# Side-chain swaps in a minibinder against Salmonella typhi PhoP

The target is the virulence transcriptional regulatory protein PhoP from Salmonella typhi.

Target sequence: MMRVLVVEDNALLRHHLKVQLQDSGHQVDAAEDAREADYYLNEHLPDIAIVDLGLPDEDGLSLIRRWRSSDVSLPVLVLTAREGWQDKVEVLSSGADDYVTKPFHIEEVMARMQALMRRNSGLASQVINISPFQVDLSRRELSVNEEVIKLTAFEYTIMETLIRNNGKVVSKDSLMLQLYPDAELRESHTIDVLMGRLRKKIQAQYPHDVITTVRGQGYLFELR

Starting binder sequence: SKEMKKRKLVKDFIEFSQFPLALIQMAYDDESNSIEDVLDSADTNLRYIAEAYKYLLEELDKLN

In silico complex, binder last:
């Protein structure tokens, strides 16, 4: 069960999404514009947001950029009518974690939501230490010198995977399987954008390049 | 105004309804689908339109 924020101007689509998500056992807050979305974000602390780009008061990409600049890290799934690769890059560059093109099957929305919300079972609390990096598996947090780096859900999963494979190349296909274990792979270019965002966040707190691109093979985490 | 709100709701319903219809069309266009697959898609998506229409009528009634 998750608390889902749906941001959608169309009252019928908004209602449809709310009903379908509630029938799947989720709690749903449904906002019709950016102002209501901000209210629910701050007052109800949703686990994930589904954002349609066509909002009446503020462009949906502008909303996402504003959330990210304010250190809001919750997973964001975008609904878009655009199918061009440039539009998809723009969506991910705004700080969104994934997207679904319209028209969509609700099952696709659900599958992408589950991938964004991966969590440890909580059976045991464990910390992976590769100094100065620490990964808290139960809290799904990365820290450097005991200072937490705010990552989105997919950024965390990538970093956890790389740290678990310290010193070994991890392929793009393997990373995609970690992000979408039960879903069909659709777009390998998503990894490149997420990797760039991840590097930038790490470099802000640890000014050395710890993630190496091995052309034609994948990515490598290693400390010198 | 109430009339503007009613017109917006109707517009929203018309726009929404095109979405399930497009999913039926996509099911038909996929030549790997049997007729039974297409009819199953139609069953599901027409139900979504009917549910949206019922919701539309309830919301319009609240504005009276």
């Amino acid at each position: 069960m998750m608390r889902v924020l749906v941001v959608e101007d169309n009252a019928l689509l908004r209602h449809h999404l709310k009903v379908q998500l509630q029938d799947s056992g989720h709690q749903v807050d449904a906002a019709e514009d950016a102002r209501e979305a901000d209210y629910y974000l701050n007052e109800h602390l949703p686990d994930i947001a589904i954002v349609d780009l066509g909002l009446p008061d503020e462009d949906g990409l502008s909303l996402i950029r504003r959330w990210r600049s304010s250190d809001v890290s919750l997973p964001v799934l975008v609904l878009t009518a655009r199918e061009g690769w440039q539009d998809k890059v723009e969506v991910l560059s705004s700080g969104a974690d994934d997207y679904v093109t319209k028209p969509f099957h609700i099952e696709e929305v659900m599958a992408r939501m589950q991938a964004l919300m991966r969590r440890n079972s909580g059976l045991a609390s464990q910390v992976i230490n590769i100094s100065p990096f620490q990964v808290d598996l139960s809290r799904r947090e990365l820290s450097v010198n005991e200072e937490v780096i705010k990552l989105t859900a997919f950024e965390y999963t990538i970093m956890e995977t790389l740290i678990r494979n310290n010193g070994k190349v991890v392929s793009k296909d393997s990373l995609m399987l970690q992000l979408y274990p039960d879903a069909e792979l659709r777009e390998s270019h998503t990894i490149d954008v997420l990797m760039g965002r991840l590097r930038k966040k790490i470099q802000a707190q640890y000014p050395h390049d710890v993630i190496t691109t091995v052309r034609g093979q994948g990515y490598l985490f290693e400390l010198r | 105004s109430k009339e503007m709100k009613k017109r917006k709701l109707v517009k929203d319903f018309i726009e929404f309804s095109q979405f399930p219809l497009a999913l039926i069309q996509m099911a038909y266009d996929d030549e790997s689908n049997s007729i039974e697959d297409v009819l199953d898609s139609a069953d599901t998506n027409l139900r979504y339109i009917a549910e949206a229409y019922k919701y539309l009528l309830e919301e319009l009634d609240k504005l009276n």

However plausible, the structures and binding effects described here are computed predictions, not measurements.

## F16H

Does F16H compromise binding relative to the starting sequence?

Result: Yes, predicted binding suffers greatly. In the binder's first helix, Phe16 rests against the target's Leu12, Leu13 and His16, whereas the histidine variant cannot be placed reliably. A smaller, polar ring probably suits the two leucines poorly. Phe16 stays.

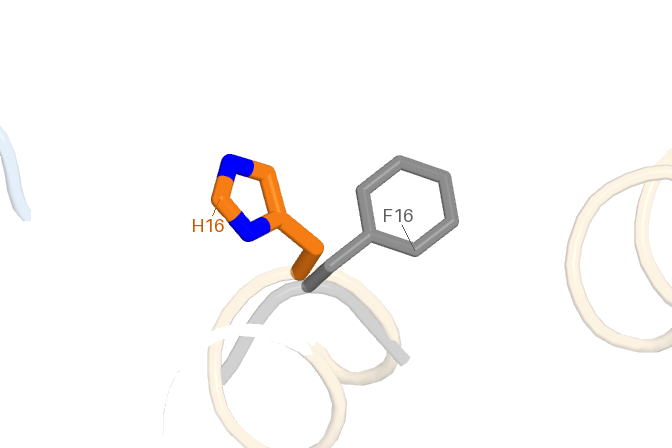
F16H, with the old binder laid onto the new pose, the old side chain gray and the new orange; target residues, blue in close-ups, are too distant to be drawn. Here and below, any dashes link polar atoms that lie close in one sampled model; the text counts only contacts that most of the models share.

## Y48S

Rank Y48S against the parent sequence, the best design so far: which binds more strongly?

Result: The parent, by a wide predicted margin. Tyr48, in the binder's second helix, lies against the target's His16 and Gln20. Serine may be too small to cover that surface, though the variant yields no trustworthy pose to check this against. Tyr48 is retained.

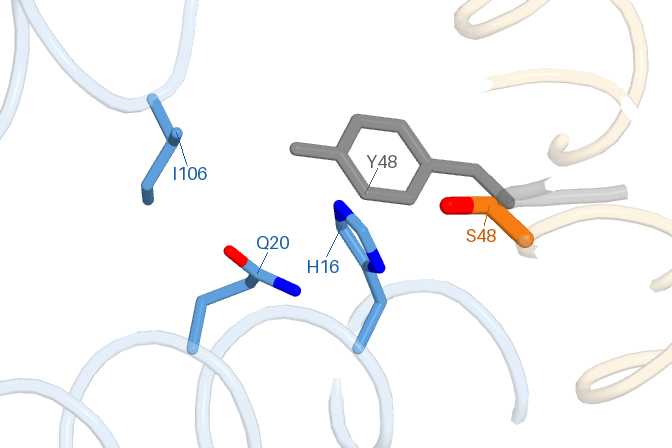
Y48S with the target's His16, Gln20 and Ile106.

## E15Y

Is E15Y bad news for binding?

Result: No, the prediction is neither good nor bad. Glu15, in the binder's first helix, only grazes the target's Asn10. Tyrosine also reaches the target's Ala81 and Lys102, but just as lightly. Elsewhere, binder Tyr48 gains a hydrogen bond to target Gln20, while binder Phe19 loses contact with target Leu13. The swap is not kept.

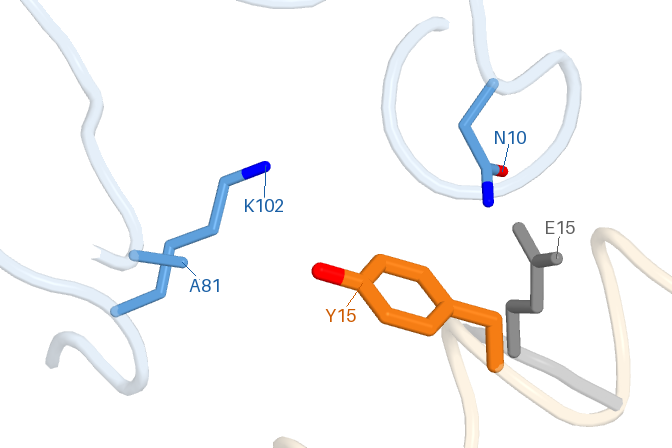
E15Y with the target's Asn10, Ala81 and Lys102.

## P20L

Does P20L compromise binding relative to the parent sequence?

Result: No, it is a large predicted improvement. Neither residue at this first-helix position touches the target consistently, and binder Phe19 loses contact with target Leu13, so the contacts do not explain the gain. Proline lacks the backbone hydrogen that helical hydrogen bonding needs, and leucine may let the helix form more regularly. P20L is carried forward.

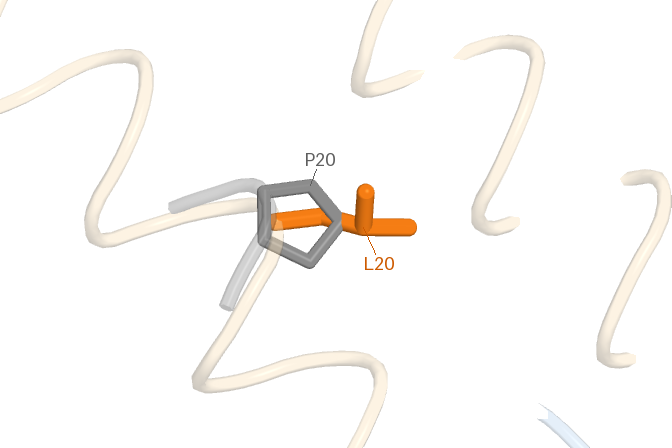
P20L, with no target residue near enough to draw.

## Y48Q

Which binds the target more strongly, Y48Q or the parent sequence?

Result: The parent is predicted to bind more strongly. Binder Tyr48 touches the target's His16 and Gln20 and hydrogen-bonds to the latter. Glutamine touches only His16 and forms its hydrogen bond there. The new bond evidently does not guarantee an equivalent fit, although the cause of the loss is uncertain. Tyr48 stays.

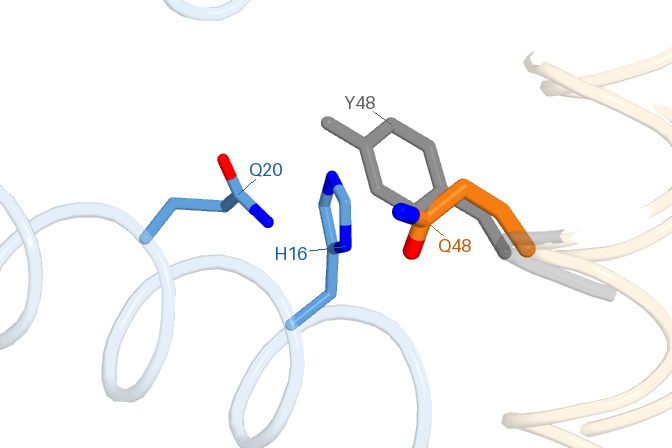
Y48Q with the target's His16 and Gln20.

## L57K

May I ask whether L57K is bad news for binding?

Result: No, it is good news for predicted binding. Position 57, in the binder's second helix, has no lasting target contact with either side chain, so the interface offers no explanation. Lysine may suit a solvent-facing site better than leucine, or improve the binder's charge balance. L57K joins P20L in the parent sequence.

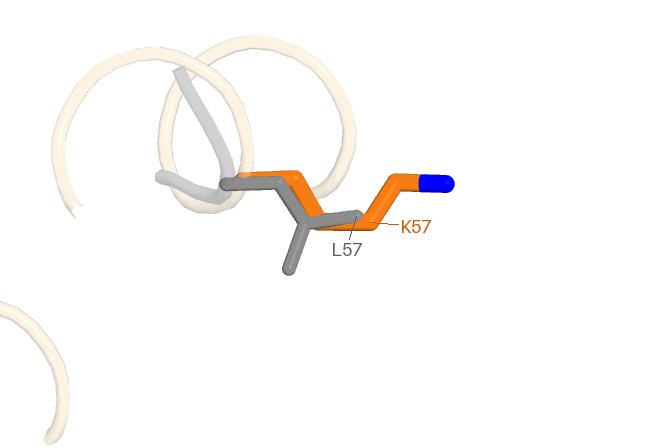
L57K, with no target residue within drawing range.

## A52M

Does A52M weaken binding relative to the parent sequence?

Result: Yes, it is expected to weaken it. Ala52, in the binder's second helix, just brushes the target's Leu12. Methionine presses against the target's Leu12 and His15, and binder Tyr48 gains a hydrogen bond to target Gln20. Despite these added contacts, the longer side chain may crowd a space that alanine fits comfortably. Ala52 remains.

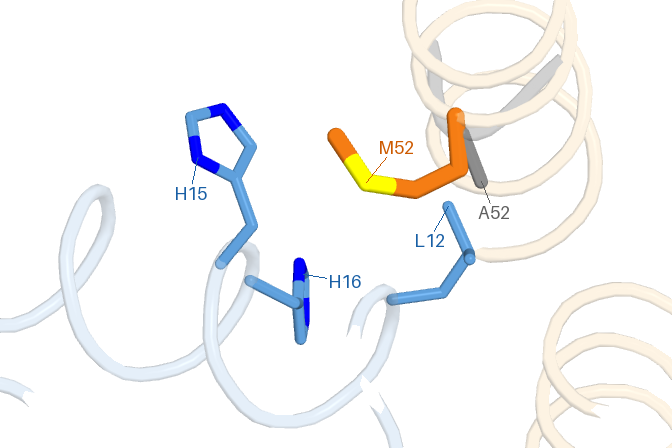
A52M with the target's Leu12, His15 and His16.

## F19Q

Rank F19Q against the parent sequence: which binds more strongly?

Result: Neither; they look equivalent in the prediction. Phe19, in the binder's first helix, sits against the target loop of Lys102, Pro103 and Phe104. Glutamine merely skims the target's Leu13, Lys102 and Pro103. Binder Met26 also leaves target Pro103, while binder Tyr48 gains a hydrogen bond to target Gln20. The ring seems to matter less than its contacts suggest. The parent is unchanged.

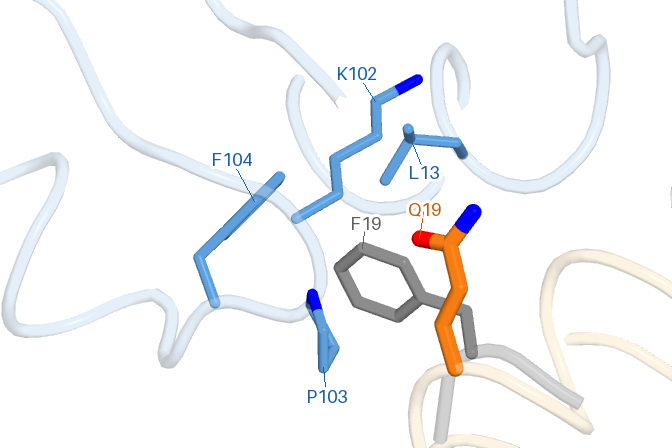
F19Q with the target's Leu13, Lys102, Pro103 and Phe104.

## F16W

Is F16W bad news for the binder?

Result: Yes, very bad news for computed binding. Like binder Phe16, tryptophan meets the target's Leu12, Leu13 and His16. However, binder Asp12 now lies near the similarly charged target Asp9, and binder Tyr48 no longer rests on target Gln20. The larger ring may shift how the binder sits. The swap is discarded.

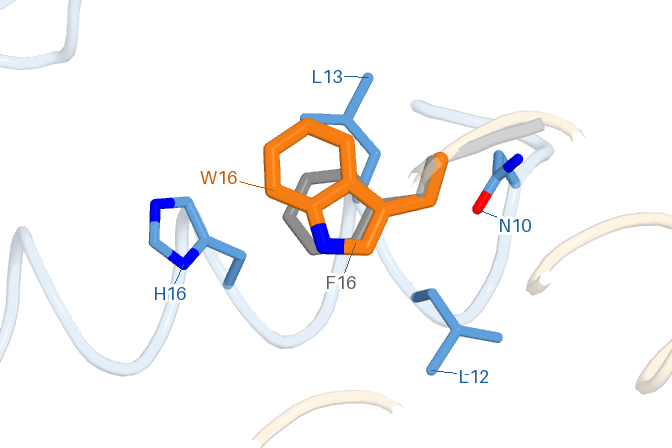
F16W with the target's Asn10, Leu12, Leu13 and His16.

## Y55L

Does Y55L compromise binding relative to the parent sequence?

Result: Yes, modelled binding is weaker. Tyr55, in the binder's second helix, covers the target's Leu12 and His15, and leucine touches both too. Elsewhere, binder Asp12 approaches the like charge of target Asp9, binder Phe19 regains target Leu13, and binder Tyr48 loses target Gln20. The broad aromatic ring perhaps seats the binder better than a short, branched chain. Tyr55 stays.

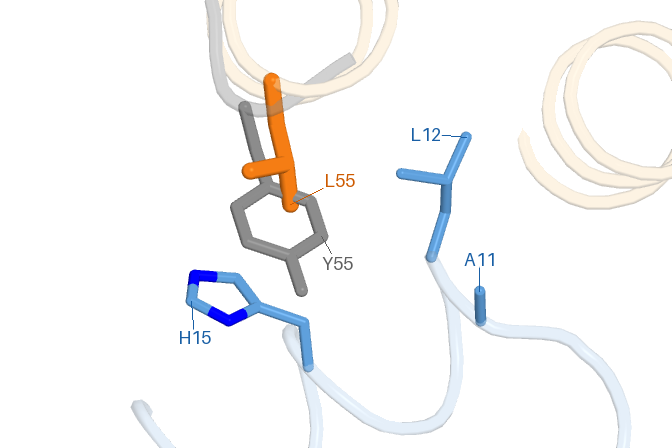
Y55L with the target's Ala11, Leu12 and His15.

## V10I

Between V10I and the parent sequence, which binds more strongly?

Result: Neither; their predicted binding is about equal. At position 10 of the binder's first helix, neither valine nor isoleucine maintains contact with the target. One extra carbon in a similar hydrophobic side chain appears easy to accommodate. Val10 is retained.

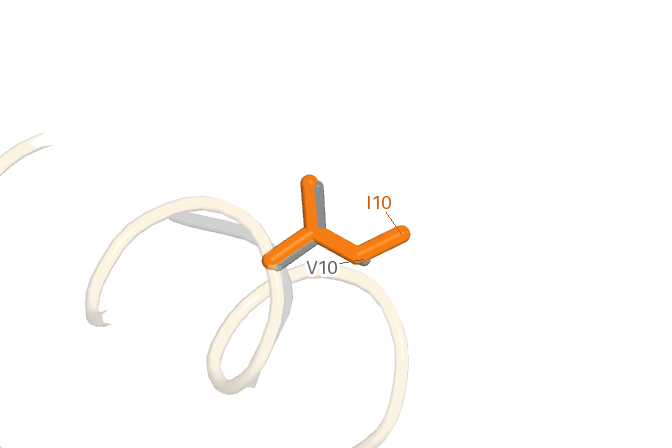
V10I, with no target residue close enough to show.

## Y48D

May I ask whether Y48D is bad news for binding?

Result: No, it is predicted to be neither good nor bad. Binder Tyr48 contacts the target's His16 and Gln20, while aspartate keeps only His16. The Gln20 contact therefore seems dispensable, and its loss alone cannot explain Y48Q. A carboxylate could suit a neighbouring histidine, though no salt bridge is seen. The swap is not adopted.

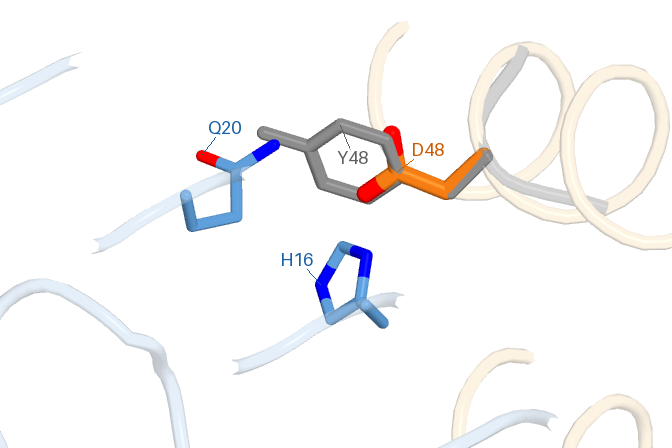
Y48D with the target's His16 and Gln20.

## Y48I

Does Y48I compromise binding relative to the parent sequence?

Result: No, it roughly matches the parent in the prediction. Isoleucine also preserves tyrosine's contact with target His16 and gives up target Gln20. Since both a hydrophobic and a charged side chain are tolerated, polarity alone does not seem to decide what works at binder position 48. Tyrosine stays.

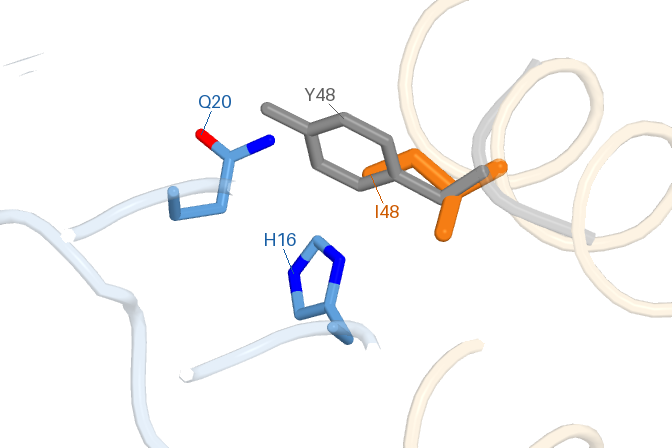
Y48I with the target's His16 and Gln20.

## F13L

Rank F13L against the parent sequence: which binds more strongly?

Result: Neither; they are computed to be about equivalent. Phe13, in the binder's first helix, leans on the target's Leu12, as does leucine, suggesting that a nonaromatic hydrophobe suffices. Binder Ala52 settles against target Leu12 and binder Tyr48 hydrogen-bonds to target Gln20. Binder Asp12 again nears target Asp9, so that approach does not always signal a loss. Phe13 remains.

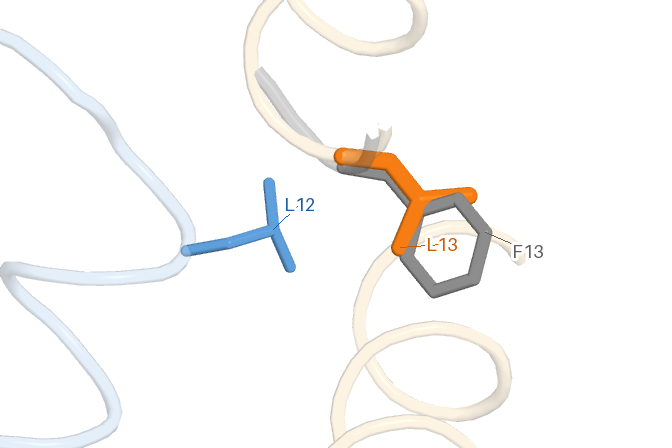
F13L with the target's Leu12.

## Y48N

Is Y48N bad news for binding?

Result: Yes, though the predicted loss is slight. Asparagine at binder position 48 keeps the contact with target His16 and drops that with target Gln20, just as aspartate and isoleucine do. The contacts do not explain why it fares a little worse. The parent keeps Tyr48.

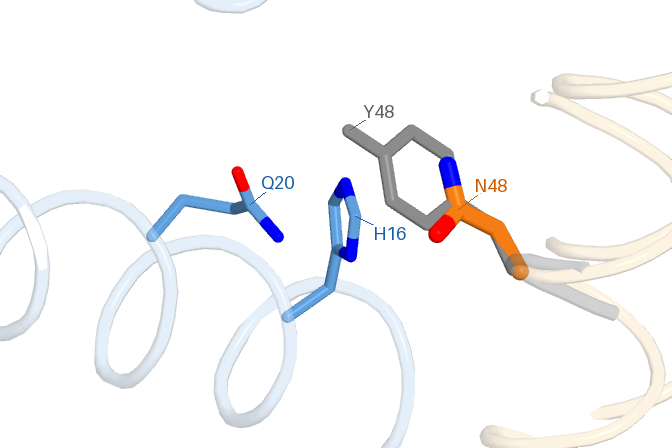
Y48N with the target's His16 and Gln20.

## E59Q

Does E59Q compromise binding relative to the parent sequence?

Result: No, it is a slight predicted improvement. Neither glutamate nor glutamine at this second-helix position stays in touch with the target. Removing a negative charge might help the binder's overall electrostatics, but no contact supports that inference. E59Q is carried forward with P20L and L57K.

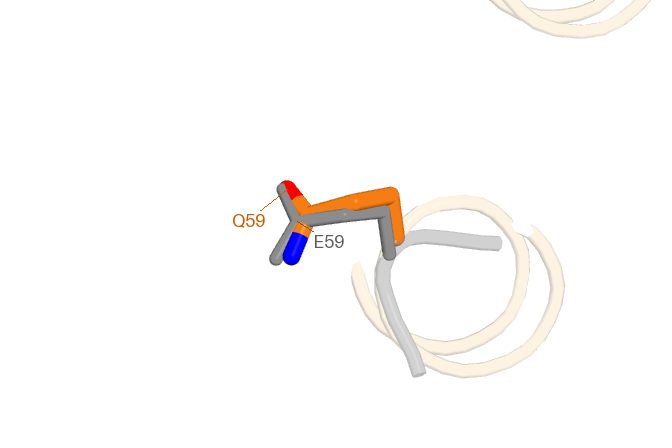
E59Q, with no target residue near enough to draw.

## D12S

Which binds the target more strongly, D12S or the parent sequence?

Result: The parent is expected to bind more strongly. Asp12, in the binder's first helix, nestles against target Asn10, makes a backbone hydrogen bond to it, and hydrogen-bonds to the backbone of target Ala11. Serine keeps only the bond to Asn10, and binder Lys8 loses its hydrogen bond to the backbone of target Asp9. Aspartate's reach and carboxylate probably hold this polar network together. Asp12 stays.

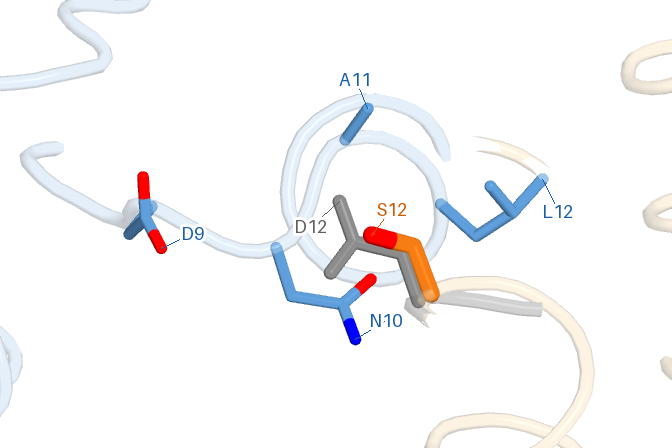
D12S with the target's Asp9, Asn10, Ala11 and Leu12.

## F16Y

May I ask whether F16Y is bad news for binding?

Result: Yes, it is bad news for predicted binding. Tyrosine preserves binder Phe16's contacts with the target's Leu12, Leu13 and His16 and adds a hydrogen bond to His16, while binder Tyr48 slips off target Gln20. Fitting a hydroxyl into this largely hydrophobic patch may cost more than the bond returns. Phe16 is retained.

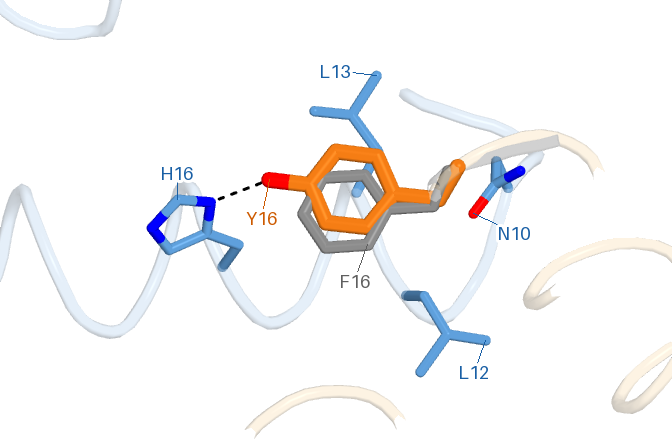
F16Y with the target's Asn10, Leu12, Leu13 and His16.

## P20L, L57K and E59Q together

The best design carries these three swaps and is predicted to bind far better than the start, with a confidently modelled interface.

Final binder sequence: SKEMKKRKLVKDFIEFSQFLLALIQMAYDDESNSIEDVLDSADTNLRYIAEAYKYLKEQLDKLN

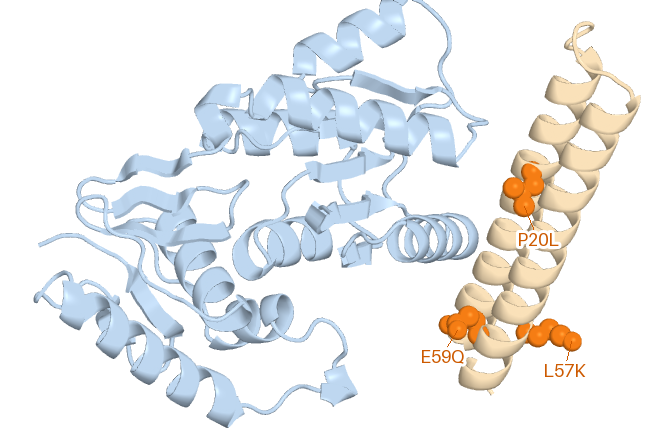
The whole final complex, with the target pale blue, the binder pale orange and the side chains changed by P20L, L57K and E59Q as orange spheres.

## What PhoP wants from a binder

The predictions favor phenylalanine at binder position 16, against the target's Leu12, Leu13 and His16. Around it, they favor a hydrophobe at 13 (phenylalanine or leucine), a small alanine at 52, and tyrosine over leucine at 55, covering the target's Leu12 and His15. At the neighbouring target loop, they favor binder Asp12 for its hydrogen bonds to Asn10 and Ala11. Binder Lys8, never varied, adds a salt bridge to target Asp9.

Binder position 48, facing target His16, follows no simple rule: tyrosine, aspartate and isoleucine fare alike, while asparagine, glutamine and serine carry slight, plain and large predicted penalties respectively. The binder's Phe19, Ala22, Leu23 and Met26 cover the target loop from Lys102 to His105, although glutamine is tolerated at 19 and the others are untested.

All the predicted gains come from positions without sustained target contact, most of all from replacing the first helix's proline with leucine. The predictions favor avoiding that proline, a larger or more polar ring at 16, methionine's bulk at 52, and serine at 12 or 48.